Researcher: What surface does this antibody Fv cover on its target, the chemotaxis protein CheW from Brachyspira?

Target sequence: MLDNQKINASEIAQIGGVGIGAEENASTEPSQQFLVFKIDNEEYALDVLSIEGIVGVTTITPVPGSPKYMRGLINLRGNILHIVDIRMRFGLERRDDRSIENDVIIVISTSNRRFGILADMVSDVITVYESQMTATPIANVSGLQISNVIRLENKIIMVLPIEDIVKSNDAISKAIV

Starting Fv: VH: QVQLQESGPGLVKPSETLSLTCTVSGFPVRLQLLHWVRQAPGKGLEWLGVILGENFRHYNTPFTSRLTISVDTSKNQFSLKLSSVTAADTAVYYCARYREFSLLHWGQGTLVTVSS VL: EIVLTQSPDFQSVTPKEKVTITCRASQSVGNNLHWYQQKPDQSPKLLIKHVTQSMSGIPSRFSGSGSGTDFTLTINSLEAEDAATYYCQQTNKLPFTFGQGTKLEIK

Folding the sequences together gives this model.
Amino acid sequence: MLDNQKINASEIAQIGGVGIGAEENASTEPSQQFLVFKIDNEEYALDVLSIEGIVGVTTITPVPGSPKYMRGLINLRGNILHIVDIRMRFGLERRDDRSIENDVIIVISTSNRRFGILADMVSDVITVYESQMTATPIANVSGLQISNVIRLENKIIMVLPIEDIVKSNDAISKAIV
Amino acid sequence: QVQLQESGPGLVKPSETLSLTCTVSGFPVRLQLLHWVRQAPGKGLEWLGVILGENFRHYNTPFTSRLTISVDTSKNQFSLKLSSVTAADTAVYYCARYREFSLLHWGQGTLVTVSS
Amino acid sequence: EIVLTQSPDFQSVTPKEKVTITCRASQSVGNNLHWYQQKPDQSPKLLIKHVTQSMSGIPSRFSGSGSGTDFTLTINSLEAEDAATYYCQQTNKLPFTFGQGTKLEIK
């Protein structure tokens, strides 16, 4: 069990307050709810329904021979969970010289995998209408294609391509169930 | 292991507020997608809403004006309040935990009867 | 919202026979379609997730199939203990919705 004692309920509510009580009157336009989170001053989004939970960082045990983007393993209530470093997955430098004790782990399920990602903080939960989404290839970084973005009034938020984060041919990918 | 247990009054008067609590063991409530579902006697399952900590709430359309779901992290509980109840709100109420795109863990349910 | 329509609403079935329950969605739910079994006075129990994935401990006589909007739960050789109400559920979009249920009884 992970208990992030440095983040209280009031601070979490401030970070994600847009989603509180947000029953959308959207019977005419399809919408979807996204969690917005930060990694280094960059915001990313993922479907709220892909989230199993958000936990505080605990000891991450490195796995020898694992891909660079695999930070290691945690024990989450008797279940082993692989932790992905999104910066490394995008081909960026690892942040080993930075304390992650205040970070969070977002536990994600995809169609056939379960893993965690390390994030600096949760920013918000937003309702996104179909007209605000663009499904066009935007970038390809280290074999990871960013092809969905959310257009807001004054910014664009990249949708994390969670189905492709764990490469299918990596040795560890078969252990993620 | 995750366990969920509903509690609250079994009898509520019409026009008053139905209030239930789900006590969760095995995992912090603020860190999970937690749901309420109900079932009127002899009827099907009806999804009421979901909460994720203090970040996110979503209520089924018929209940948006009457339903409040909240969390109490100090007691590891989340709760449901349904205002202005009628006999149509008589049901067994379940709390449930979402995991891997499904409602995997359910409480045993608690019957709430709305009657004078 | 996504409406799920089950068929039949009710069926009285002889033991050892094959039972087929259908679930039709008003729009595609991909494979985010799940089946629950509910016995009298019990909470629902997840039987099959993601259309075809049987939960641990579920007898092999239960199977699921389908995709998109049309899904089927099959019980290949009905046992007396299978008398229950069966629900499909989608988790593709909020609000989550259930089918109206299919009650199976033993003749």

Modeller: It covers several strands, a short helix and nearby loops, where hydrophobic side chains lie beside charged ones. All structures and outcomes here are computed predictions, untested by experiment. HC and LC mark the binder's heavy and light chains, and numbering runs sequentially along each chain.

Researcher: What do HC L52Y and HC Y59F do together in the first trial?

Modeller: Both sit in CDR-H2, where HC L52 grazes target I54 and HC Y59 has no stable contact. The pair ranks worse, so the start remains the running best. No reliable pose emerges to show which swap is responsible.

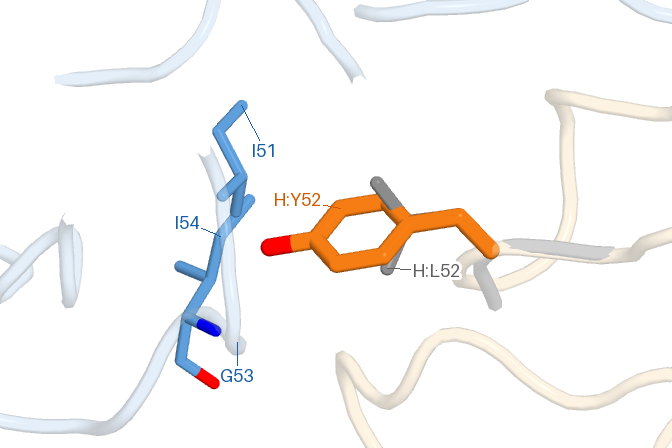
HC L52Y overlaid on the earlier pose, with the old side chain gray, the new one orange, and target I51, G53 and I54 blue. The close-ups each come from a single predicted structure, whose polar contacts are dashed; only those that persist from model to model count as bonds in the text.

Researcher: And HC L31D, in CDR-H1?

Modeller: The leucine rests against target I54 and V55, with a backbone-to-backbone hydrogen bond to I54. The modelled interface improves greatly, making this the running best. Aspartate keeps both I54 contacts, and the pose shifts, bringing LC L94 against target Q33. A more polar residue may suit this strand edge, though the contacts hardly explain so large a gain.

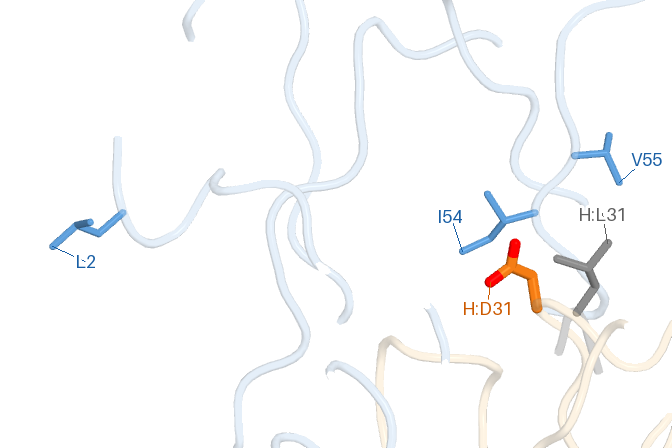
HC L31D beside target L2, I54 and V55.

Researcher: What about HC F56Y with HC R99K?

Modeller: HC F56 in CDR-H2 lies against target Q33, V48 and V125. HC R99 in CDR-H3 forms a salt bridge with target E52, near the like-charged target R114. Predicted binding is sharply reduced, and the pair is dropped. Both swaps are conservative, but without a dependable pose neither can be singled out.

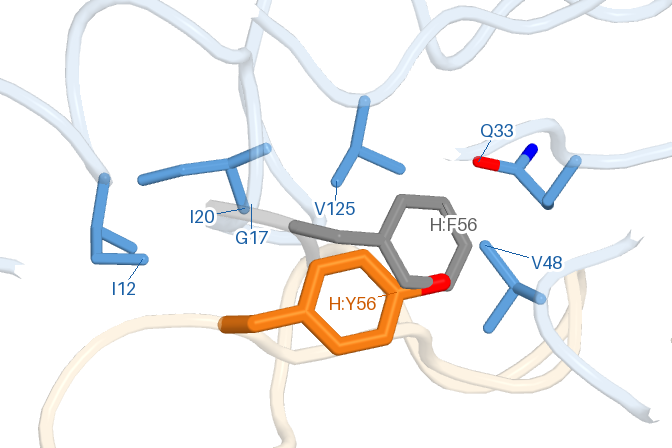
HC F56Y among target residues including Q33, V48 and V125.

Researcher: How does HC Y98S fare with LC L94Y?

Modeller: HC Y98 in CDR-H3 presses on target L49 and hydrogen-bonds to its backbone, while LC L94 in CDR-L3 contacts target Q33 and L49. This variant is far inferior by the score and is set aside. Its placement is uncertain. Removing one ring or adding another could disrupt the fit around L49.

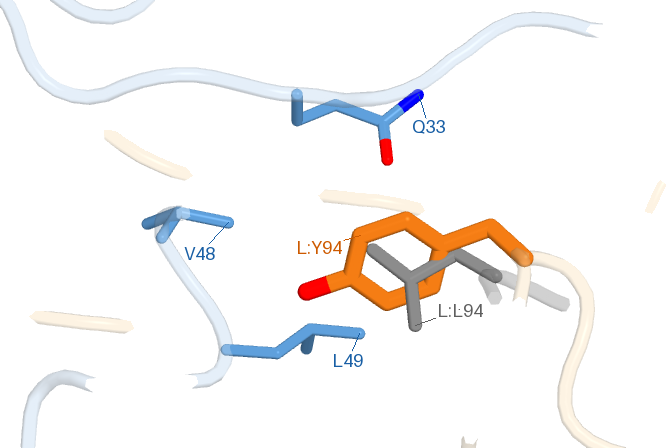
LC L94Y overlaid on the earlier pose, near target Q33, V48 and L49.

Researcher: And HC F56L with LC T91L?

Modeller: HC F56 covers target Q33, V48 and V125, and LC T91 in CDR-L3 brushes target L49. The modelled interface deteriorates severely, so neither swap is kept. No convincing pose results. Lost aromatic packing and crowding near L49 are both possible causes.

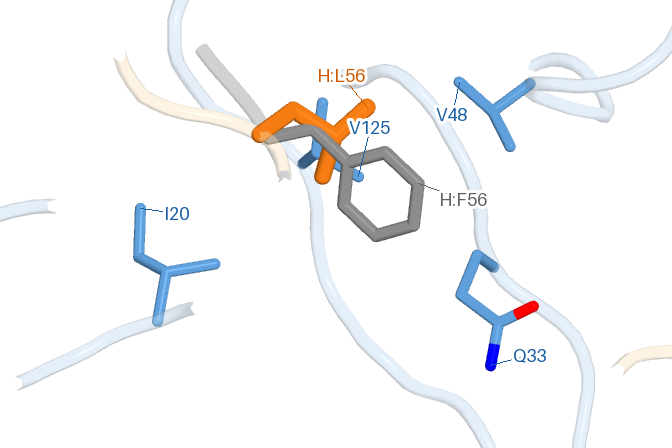
HC F56L overlaid on the earlier pose, near target I20, Q33, V48 and V125.

Researcher: What happens with HC R99G?

Modeller: This removes the arginine paired with target E52. Predicted binding is essentially unchanged, and the running best stands. Glycine scarcely reaches E52, but in the shifted pose HC L33 meets target I51. That contact, or relief from repulsion by target R114, may offset the lost salt bridge.

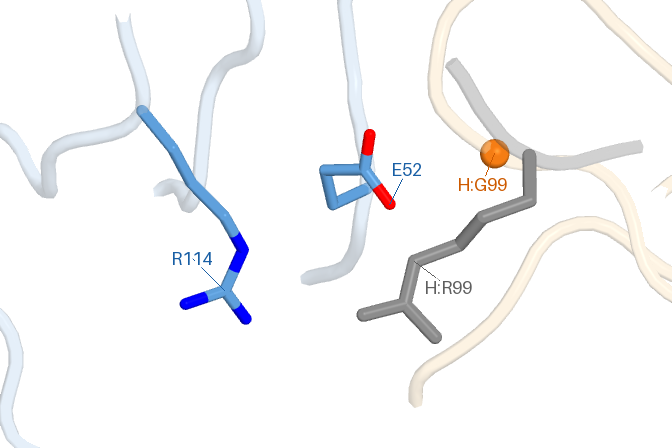
HC R99G with target E52 and R114.

Researcher: What about HC N55L, in CDR-H2?

Modeller: The asparagine lightly touches target I54, V122 and V125. The swap ranks better and joins HC L31D in the running best. Leucine settles against V122, while a shift separates HC F101 from target S109 and LC L94 from target Q33. A nonpolar side chain probably suits this hydrophobic patch better than an amide.

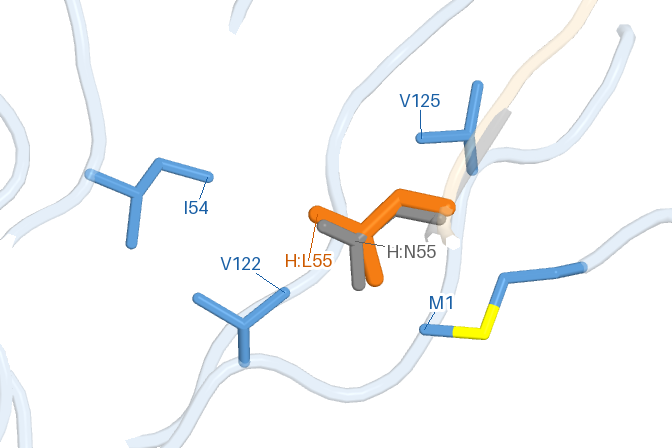
HC N55L beside target M1, I54, V122 and V125.

Researcher: How does HC D31Y compare?

Modeller: In the current pose, the aspartate only skims target E52 through V55. The two designs rank about equally, so aspartate stays. Tyrosine leans on target I54, and a shift restores the contact of HC F101 with target S109 but puts HC E100 near the like-charged target E52. Negative charge at HC position 31 therefore seems dispensable.

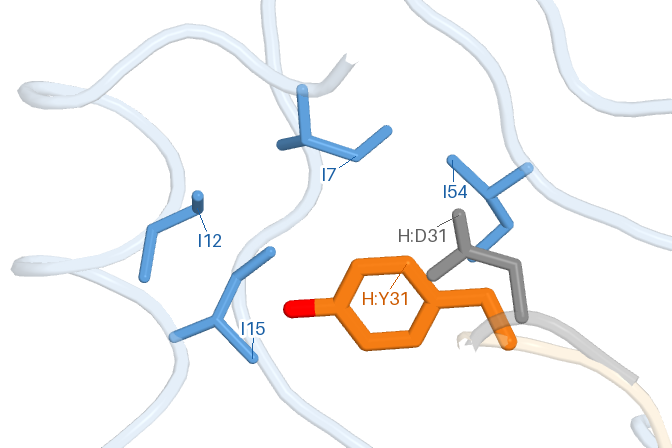
HC D31Y, with the old binder overlaid on the new pose, near target I7, I12, I15 and I54.

Researcher: And HC R57N?

Modeller: This CDR-H2 arginine has no consistent target partner. The modelled interface is about as good as before, and the swap is left out. Asparagine finds no partner either, which probably explains the tie, although HC E100 again approaches target E52.

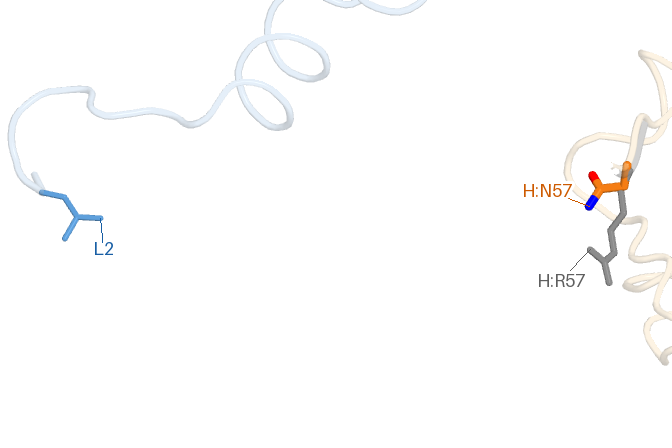
HC R57N with target L2.

Researcher: What does HC L55I do?

Modeller: The leucine sits against target V122. The variant is roughly level by the score, so leucine remains. Isoleucine grazes target L35, I54, V122, D124 and V125, while LC L94 regains target Q33 and HC E100 nears target E52. Either aliphatic shape appears acceptable.

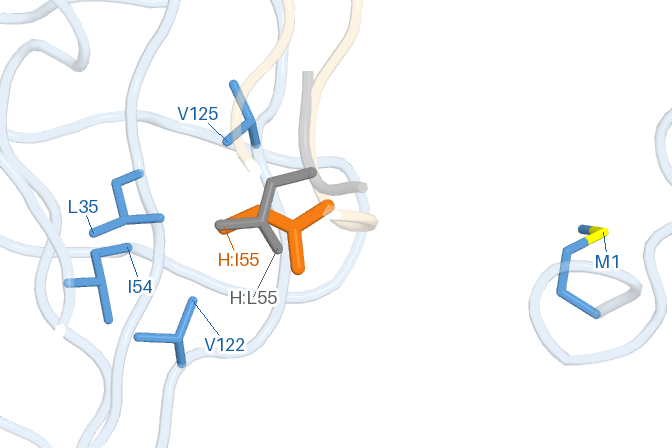
HC L55I among target M1, L35, I54, V122 and V125.

Researcher: What if HC R99G comes with HC F101S?

Modeller: In CDR-H3, the arginine pairs with target E52, and the phenylalanine covers target L49 and S50. Predicted binding is improved, and both swaps enter the running best. Serine hydrogen-bonds to the backbone of target S109. As the pose moves, HC G26 and HC F27 engage target R77, and HC R97 takes over the E52 salt bridge, though HC E100 loses its backbone hydrogen bond there.

Smaller side chains may let the loop reseat. Glycine alone is neutral in an earlier background, which hints at a role for serine or the combination without separating them.

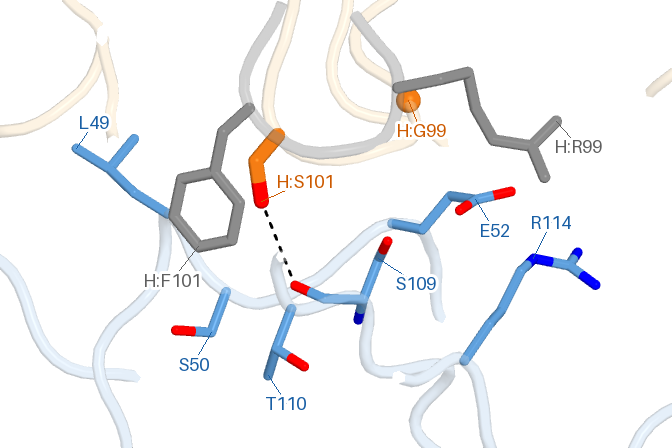
HC F101S and HC R99G with target L49, S50, E52, S109, T110 and R114.

Researcher: How about LC N92T, in CDR-L3?

Modeller: The asparagine just reaches target L49. The swap ranks about the same and is not adopted. Threonine brushes target D47 and L49, suggesting a peripheral position. The shifted pose trades contacts, among them the HC R97 salt bridge to target E52 for a backbone hydrogen bond from HC E100.

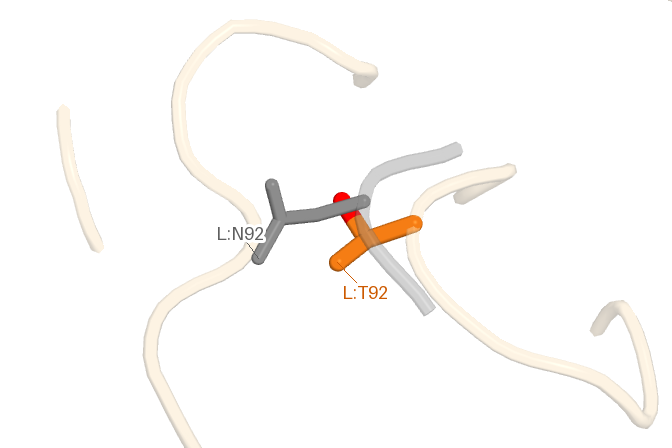
LC N92T, with no target residue close enough to draw.

Researcher: And LC F96M, in the same loop?

Modeller: The phenylalanine rests on target L49. Predicted binding is about unchanged, leaving the running best in place. Methionine makes only glancing contact, and a shift costs HC G26 its bond to target R77 and HC D31 its packing against target I54. The ring apparently is not essential.

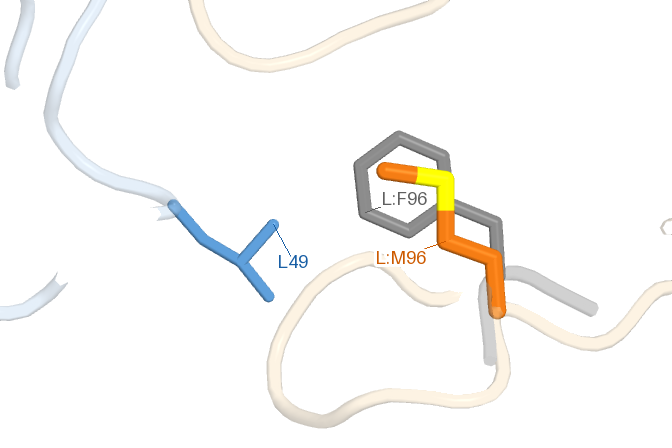
LC F96M beside target L49.

Researcher: What does HC F56M do?

Modeller: Here the phenylalanine contacts target Q33 and V125. The modelled interface holds steady, and phenylalanine is retained. Methionine reaches both residues plus target V48, so a flexible hydrophobic chain seems able to fill the same space.

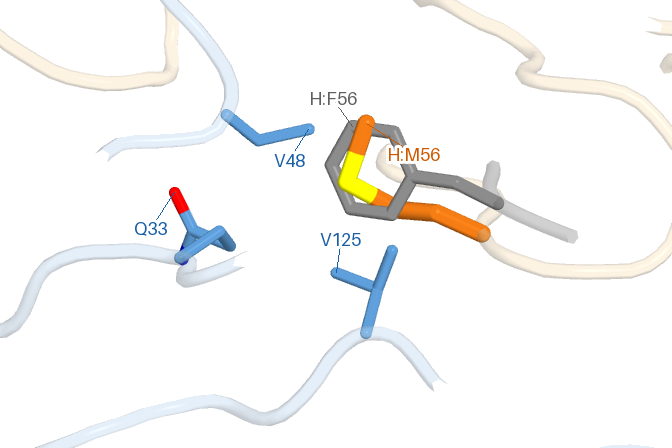
HC F56M against target Q33, V48 and V125.

Researcher: What about HC L33K, in CDR-H1?

Modeller: The leucine nestles against target I51. This trial ranks far worse, so leucine stays. Lysine hydrogen-bonds to the backbones of target V48 and I51, and other hydrogen bonds appear, but HC D31, HC Y98 and LC L94 lose packing against target I54, L49 and Q33, respectively. The new bonds probably cannot repay those losses and the cost of burying a charge.

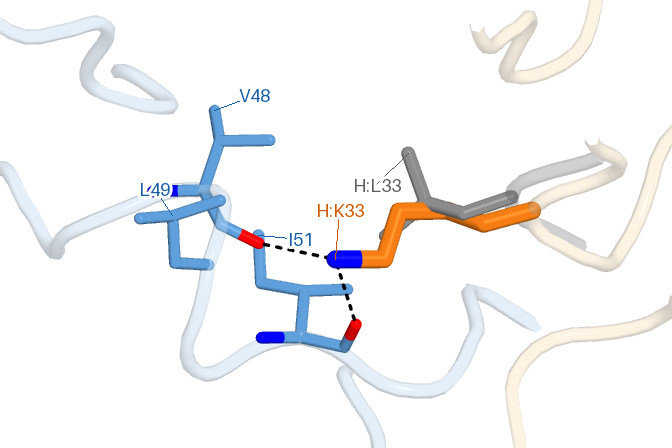
HC L33K near target V48, L49 and I51.

Researcher: How do HC Q32Y and LC F96L fare together?

Modeller: HC Q32 in CDR-H1 skims target E52, and LC F96 lies on target L49. The pair is superior by the score and becomes the running best. Tyrosine packs against target E52 and V55, while leucine keeps the L49 contact. The pose shifts, adding a backbone-to-backbone hydrogen bond between HC L33 and target E52, as HC G26 and HC F27 release target R77. A closer fit along the strand may explain the gain, but neither swap is tried alone.

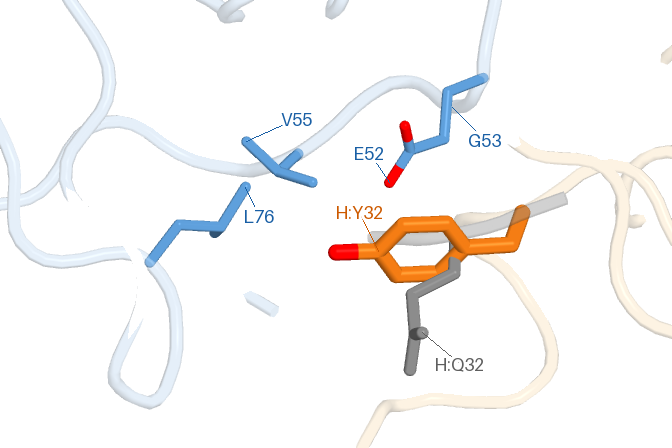
HC Q32Y with target E52, G53, V55 and L76.

Researcher: And LC Q53T, in CDR-L2?

Modeller: The glutamine hydrogen-bonds to the backbone of target S111. Predicted binding is practically unchanged, and glutamine stays. Threonine only grazes S111, suggesting that this bond contributes little.

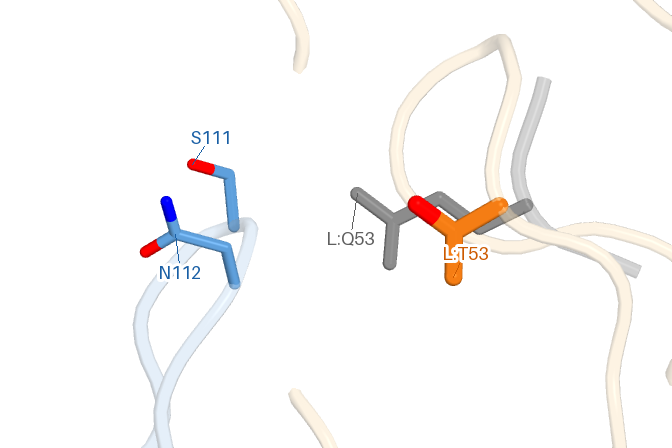
LC Q53T beside target S111 and N112.

Researcher: Which design is best overall?

Modeller: The one carrying HC L31D, Q32Y, N55L, R99G and F101S, plus LC F96L. It ranks far better than the start, and its interface is predicted with confidence.

Final Fv: VH: QVQLQESGPGLVKPSETLSLTCTVSGFPVRDYLLHWVRQAPGKGLEWLGVILGELFRHYNTPFTSRLTISVDTSKNQFSLKLSSVTAADTAVYYCARYGESSLLHWGQGTLVTVSS VL: EIVLTQSPDFQSVTPKEKVTITCRASQSVGNNLHWYQQKPDQSPKLLIKHVTQSMSGIPSRFSGSGSGTDFTLTINSLEAEDAATYYCQQTNKLPLTFGQGTKLEIK

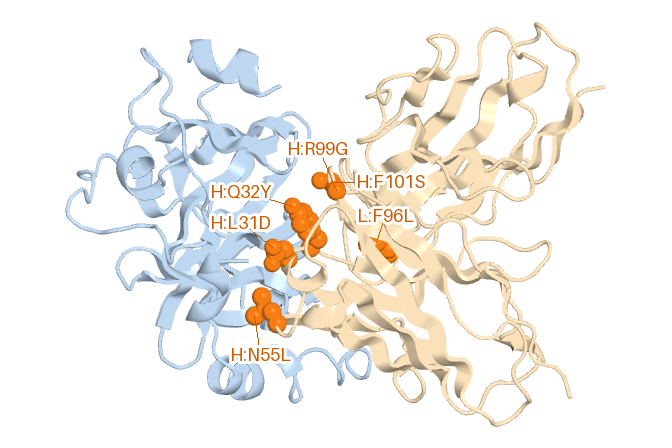
The whole final complex, with the target pale blue, the binder pale orange and side chains that differ from the start as orange spheres.

Researcher: So what does this target want from a binder?

Modeller: The predictions favor hydrophobic cover for target L49, supplied by HC Y98, LC L94 and leucine, phenylalanine or methionine at LC position 96. Around target V122 and V125, they favor leucine or isoleucine at HC position 55, with phenylalanine or methionine at HC position 56.

Along target I51 to V55, the best design uses backbone hydrogen bonds from CDR-H1, with packing from HC Y32 and HC L33. Aspartate or tyrosine suits HC position 31. In CDR-H3, the predictions favor small residues at HC positions 99 and 101 together, with HC S101 bonding to target S109 and HC R97 pairing with target E52.

They disfavor lysine at HC position 33, even with its added hydrogen bonds. They also disfavor the pairs HC L52Y with HC Y59F, HC F56Y with HC R99K, HC Y98S with LC L94Y, and HC F56L with LC T91L, although each swap's share of the loss remains unresolved.